# Mutating a minibinder against a Micrococcaceae acyltransferase

The target is an acyltransferase from Micrococcaceae, possibly one domain of it: MNIRGKVQTIESVVRGRIAGHKHIRLGRAAKLRLSRGSITTGGKVTIGRGTLVGVAGGAEPASLHIGAGTRIGAQSVINVASSVTIGEYCEFSWRVQILDTDFHRITYADGRQSTKTRPIKIGDHVLIGTGAIILKGVTIGDGAVIGAGSVVSKDVPANAVVSGNPAVVRGSISNWV

The starting binder: MSAADKLFRFLKIIERDARPEDLSPEDAERFDRLIDELVRGEVSIAEFLERLMRIFPKVRAEFEQ

A model of the two together, with the target as the first chain:
Amino acid sequence: MNIRGKVQTIESVVRGRIAGHKHIRLGRAAKLRLSRGSITTGGKVTIGRGTLVGVAGGAEPASLHIGAGTRIGAQSVINVASSVTIGEYCEFSWRVQILDTDFHRITYADGRQSTKTRPIKIGDHVLIGTGAIILKGVTIGDGAVIGAGSVVSKDVPANAVVSGNPAVVRGSISNWV
Amino acid sequence: MSAADKLFRFLKIIERDARPEDLSPEDAERFDRLIDELVRGEVSIAEFLERLMRIFPKVRAEFEQ
């Protein structure tokens, strides 16, 4: 690693400490905002430049957990109103959005009401492409690949490749690197 | 000025002026080990800066002017 890269590493680690998280490498202009909630990590985590992480509970505290080795790309949004769990060694690209709430409840014409907020669980070794959106209540299995620009509203099996809006399974993989 | 503010200023001079060939192999290893200590949370920002300045004495001389 060259001197410029080492300087950037040092700066990102120091930003994380100033924000109260010694294991988070925090990119320039990234923000961590907590209101009745917590962020925990399983080890070293990178949050890219300009990424906004908001953890804001209501009647119950909200929580975000990010496993060791996971990298969140630049200009992403993680918004947690209840619970988001992200496993180890995940790779999220740029402009990924993870939203465990609609912020609003919908009443349908037949009187049925939506559930506003539902937890998200993302397993280990998940690859999430640029611009993908992960919606409330989704579970993504280990090793899955989410195609760029996908809108994920349903569970993704382990080792599946999904893409599109709405995202659908396109196949299975053995690994990604 | 805080230790973090001083460190950011010192790092700016390193990024501008330092070349890999300006470090002996021994000092390059010291730099890498020091970064690992910072990453693991084993060194304070103030101590990190003090040890960093020993690895980059030419940068230190400019920083202290």

All structures and outcomes here are computed predictions, and experiments might show something different.

## Leu11→Ser and Ala18→His

What happens when binder Leu11 becomes serine and Ala18 becomes histidine?

Result: The pair is predicted to be tolerated, and the starting design remains the current lead. Ser11 trades leucine's contacts with target Val7 and Ile10 for a hydrogen bond to target Glu11, which may compensate. His18, like alanine, only grazes target Ile3.

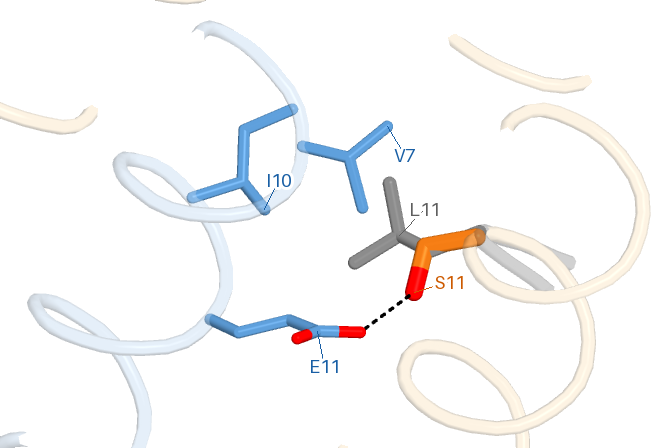
Leu11→Ser, with the old side chain gray, the new one orange, and target Val7, Ile10 and Glu11 blue. In every panel, a dashed line is a polar contact in that particular model; the text counts only contacts that most of the models share.

## Pro20→Leu and Phe48→Arg

How does the binder fare with leucine in a loop and arginine in helix 3?

Result: It is predicted to bind worse. Leu20 meets target Lys6 instead of Ile3. Phe48 rests against target Ile10, whereas Arg48 finds no lasting partner, perhaps because charge suits that nonpolar spot poorly.

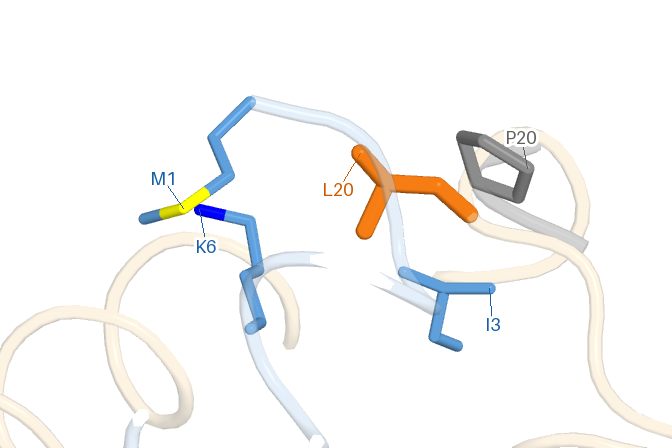
Pro20→Leu beside target Met1, Ile3 and Lys6.

## Phe31→Trp and Leu38→Phe

What if two hydrophobic side chains in the binder's helix 2 grow?

Result: The modelled interaction gets stronger, and this mutant becomes the current lead. Phe38 keeps leucine's contacts with target Ile10 and Val13 and its backbone hydrogen bond to Arg17, while also lying against Val14 and Arg17. Trp31 stays on target Lys6 and exchanges Ile10 for Met1 and Ile3. Broader packing probably helps, though either mutation could be responsible.

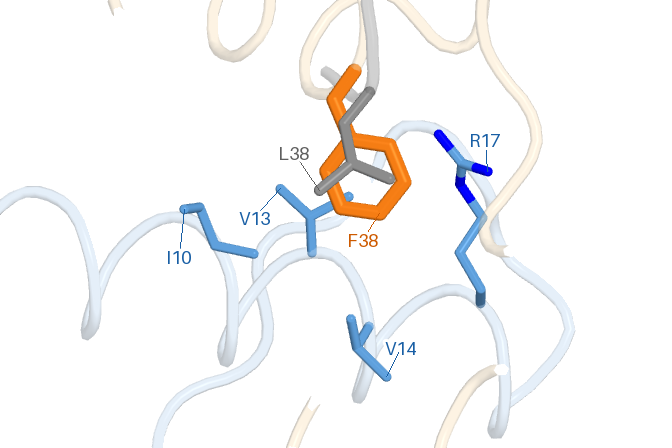
Leu38→Phe among target Ile10, Val13, Val14 and Arg17.

## Ala18→Gly and Val39→Lys

What follows from glycine at binder position 18 and lysine at 39?

Result: This mutant is expected to be a weaker binder than the current lead. Lys39 gives up valine's packing against target Arg25 and Lys44 and touches Thr9. Its positive charge sits near target Arg25, suggesting repulsion. Position 18 stays marginal.

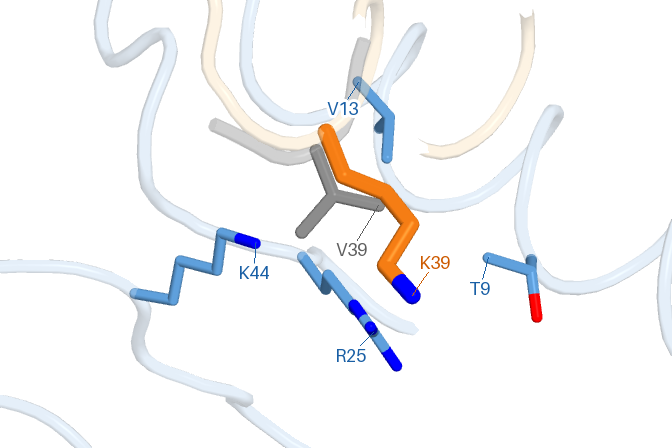
Val39→Lys with target Thr9, Val13, Arg25 and Lys44.

## Ala4→Gly and Trp31→His

Does it matter if binder Ala4 loses its methyl group and Trp31 shrinks to histidine?

Result: The pair is predicted to be severely damaging. Tryptophan covers target Met1, Ile3 and Lys6, while histidine merely brushes Met1 and Lys6. Position 4 has little contact to lose, but glycine may loosen helix 1.

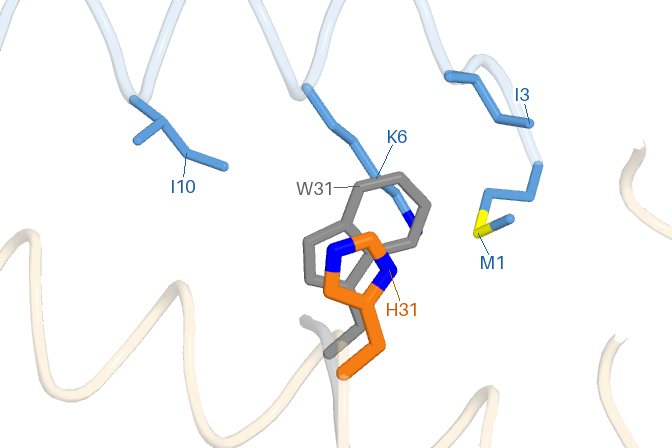
Trp31→His near target Met1, Ile3, Lys6 and Ile10.

## Phe38→Ser and Ile45→Leu

What do serine in helix 2 and leucine in helix 3 do together?

Result: The modelled interaction gets much weaker. Ser38 hydrogen-bonds to target Arg17 but loses all the ring's packing. Leu45 keeps target Arg17 and adds Val14, apparently too little to compensate for uncovering the hydrophobic patch.

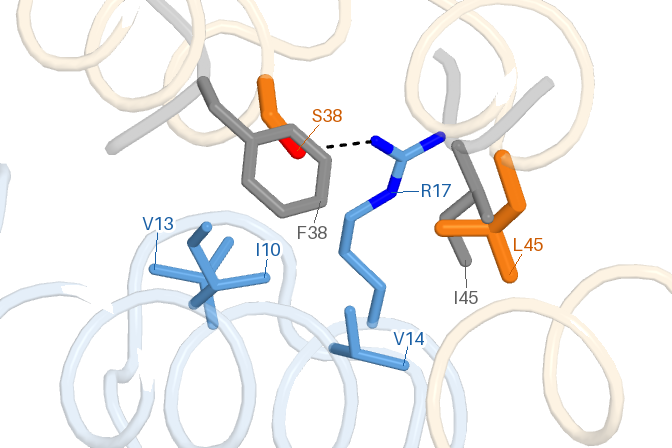
Phe38→Ser and Ile45→Leu facing target Ile10, Val13, Val14 and Arg17.

## Pro20→Ala and Phe38→Gln

How about alanine at binder position 20 with glutamine at 38?

Result: The mutant is predicted to bind worse. Gln38 hydrogen-bonds to target Arg17 but retains packing only with Ile10. Where proline sits against target Met1 and Ile3, Ala20 hardly reaches Ile3. Both losses of nonpolar contact may contribute.

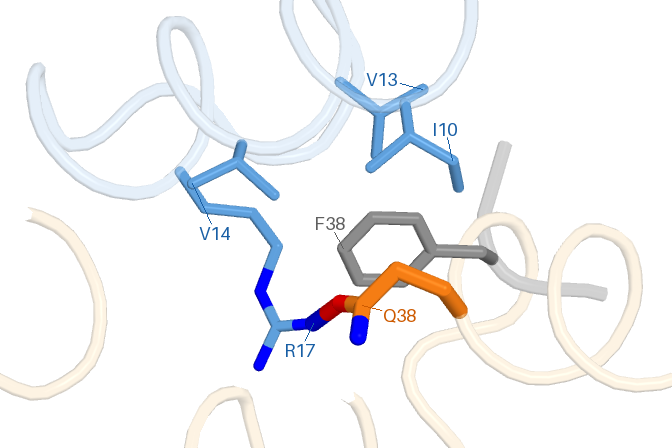
Phe38→Gln alongside target Ile10, Val13, Val14 and Arg17.

## Phe38→Tyr and Val39→Ser

What if neighbouring binder positions 38 and 39 each acquire a hydroxyl group?

Result: A weaker binder is expected. Tyr38 preserves phenylalanine's contacts, while Ser39 leaves target Arg25 and Lys44 and forms a backbone hydrogen bond to Arg17. The lost valine packing is a plausible cause, though tyrosine's hydroxyl may also carry a cost.

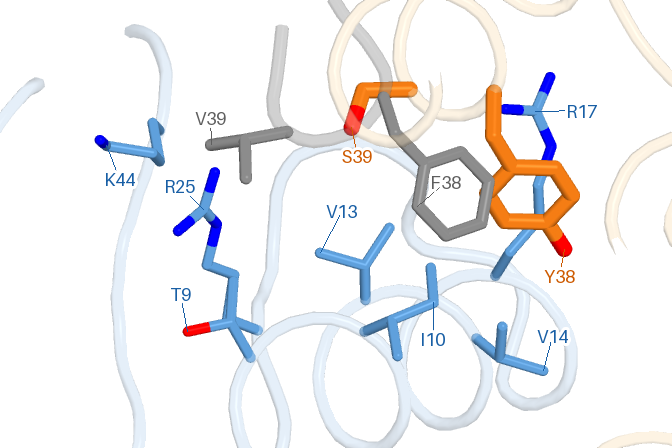
Phe38→Tyr and Val39→Ser with target residues including Val13, Arg17, Arg25 and Lys44.

## Leu7→Trp and Asp32→Trp

How does the binder respond to new tryptophans in helices 1 and 2?

Result: It is predicted to bind far worse. In the current lead, Leu7 touches target Val14, and Asp32 makes a salt bridge with target Lys6 that tryptophan cannot form. The mutant cannot be placed reliably on the target, so its contacts offer no explanation.

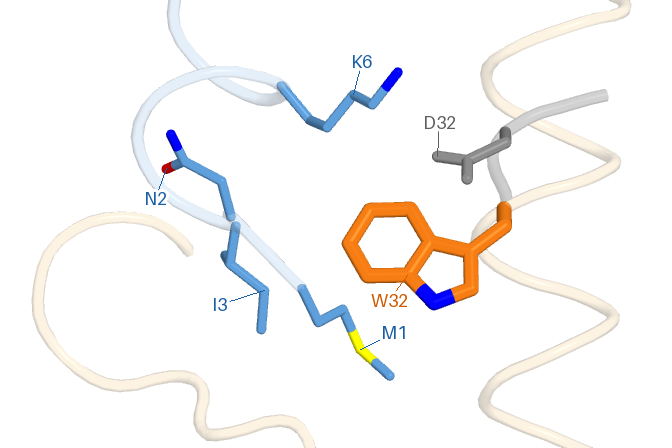
Asp32→Trp with target Met1, Asn2, Ile3 and Lys6.

## Ala18→Arg and Phe38→Asn

What comes of arginine at binder position 18 and asparagine at 38?

Result: The modelled interaction weakens sharply. Asn38 hydrogen-bonds to target Arg17 and still touches Val13, but loses Ile10 and Val14. Arg18 makes no persistent contact. An added hydrogen bond seems a poor substitute for the ring's hydrophobic reach.

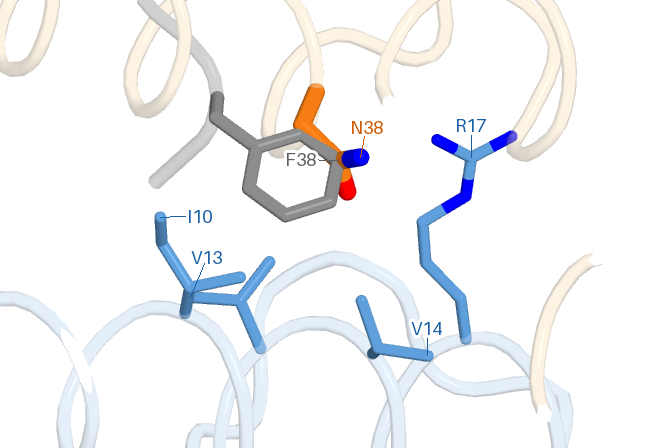
Phe38→Asn opposite target Ile10, Val13, Val14 and Arg17.

## Phe8→Tyr and Leu11→Phe

What if helix 1 carries tyrosine at position 8 and phenylalanine at 11?

Result: These mutations are predicted to be damaging. Tyr8 keeps target Glu11 and Val14, and Phe11 adds target Glu11 to leucine's Val7 and Ile10. However, binder Glu15 loses its salt bridge to target Arg4, possibly because the extra bulk shifts the helix.

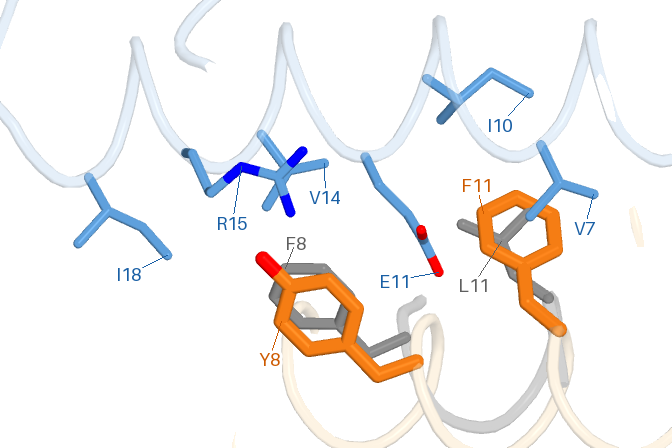
Phe8→Tyr and Leu11→Phe near target residues including Val7, Ile10, Glu11 and Val14.

## Arg19→Lys and Val39→Thr

Does the prediction change with lysine at binder position 19 and threonine at 39?

Result: The modelled interaction stays about the same, and the current lead is retained. Either loop residue at 19 only skims target Ile3. Thr39 loses target Arg25 but holds Lys44, perhaps because it shares valine's branched shape.

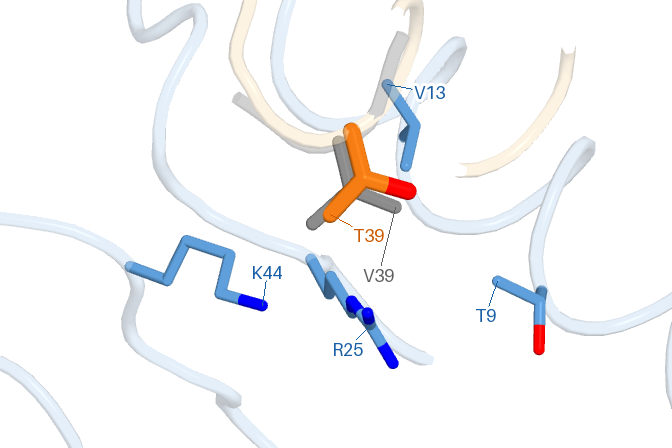
Val39→Thr beside target Thr9, Val13, Arg25 and Lys44.

## Ile14→Phe and Gly41→Asn

What do phenylalanine in helix 1 and asparagine in the loop after helix 2 do?

Result: The pair is predicted to be advantageous and joins Trp31 and Phe38 in the current lead. Both original residues scarcely reach the target. Phe14 now settles against target Ile3 and Val7, although binder Trp31 loses Ile3. Asn41 leans on target Lys22 and hydrogen-bonds to its backbone and to Arg17. The gain could come from either site or both.

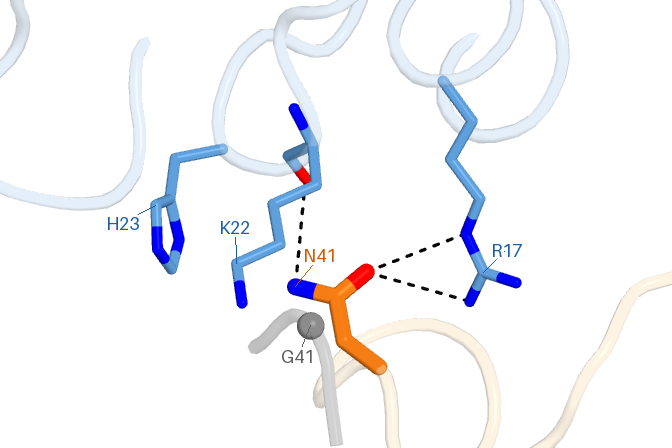
Gly41→Asn with target Arg17, Lys22 and His23.

## Phe8→Tyr and Asn41→Val

What happens when tyrosine at binder position 8 is paired with valine at 41?

Result: This mutant is expected to be a much weaker binder than the current lead. Val41 touches target Lys22 and His23, but its side chain cannot make asparagine's hydrogen bonds. Tyr8 keeps the same partners, so the lost bonds are the likelier cause, though tyrosine is never tested alone.

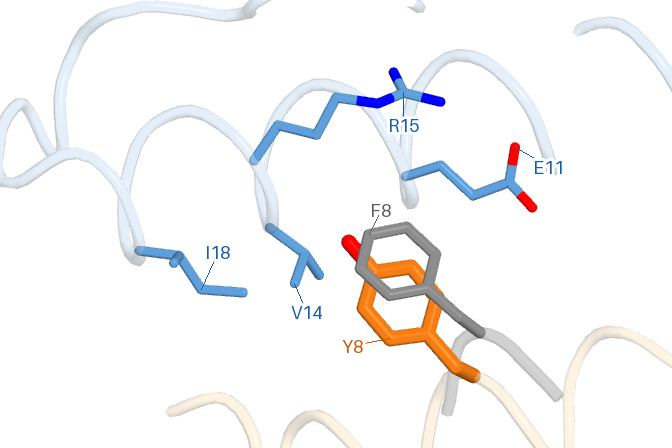
Phe8→Tyr near target Glu11, Val14, Arg15 and Ile18.

## Asp32→Glu and Ile45→Trp

How do a longer acid at binder position 32 and tryptophan at 45 fare?

Result: Predicted binding is far worse, so neither is kept. Glu32 preserves the salt bridge to target Lys6, and Trp45 touches target Val14 as well as Arg17. Yet binder Val43 loses its backbone hydrogen bond to target Arg17, suggesting that the large ring disturbs the adjacent loop.

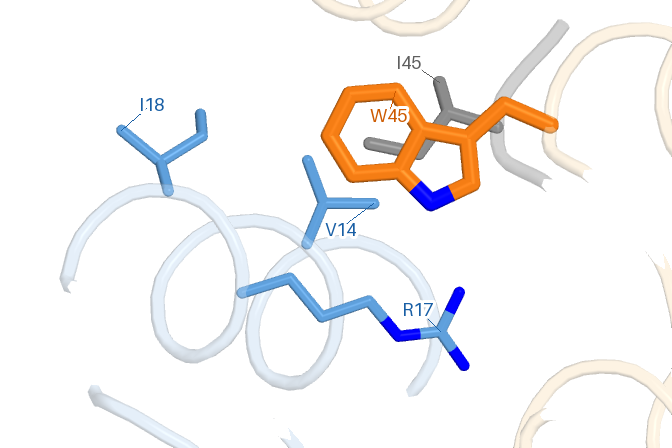
Ile45→Trp beside target Val14, Arg17 and Ile18.

## Ile14→Phe, Phe31→Trp, Leu38→Phe and Gly41→Asn together

The best design overall carries these four mutations and is predicted to bind far better than the start, with a confidently modelled interface.

Its sequence: MSAADKLFRFLKIFERDARPEDLSPEDAERWDRLIDEFVRNEVSIAEFLERLMRIFPKVRAEFEQ

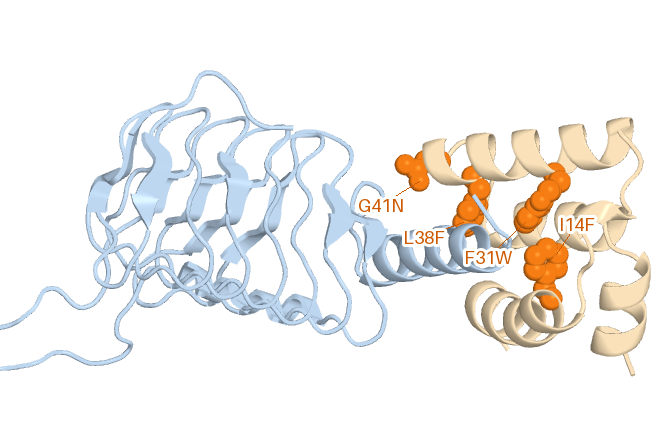
The final complex, with the target pale blue, the binder pale orange and the mutated side chains as orange spheres.

What, then, does this target want? The predictions favor hydrophobic cover along its helical face of Ile3, Val7, Ile10, Val13 and Val14. Binder Phe14 and Phe38 supply this alongside Phe8, Leu11, Pro20 and Phe48, while Trp31 lies against target Lys6. They also favor polar anchors around that face: an acid at binder position 32 for target Lys6, and hydrogen bonds to target Arg17 from binder Asn41 and the backbone at 38 and 43. A small branched residue, valine or threonine, appears to suit position 39.

Because the mutations come in pairs, individual preferences remain inferences. The predictions disfavor smaller polar residues at binder positions 31 and 38, positive charge at 39 and 48, valine at 41, and tryptophan at 7, 32 or 45. Extra bulk appears useful where it reaches hydrophobic surface while leaving the hydrogen bonds to target Arg17 intact.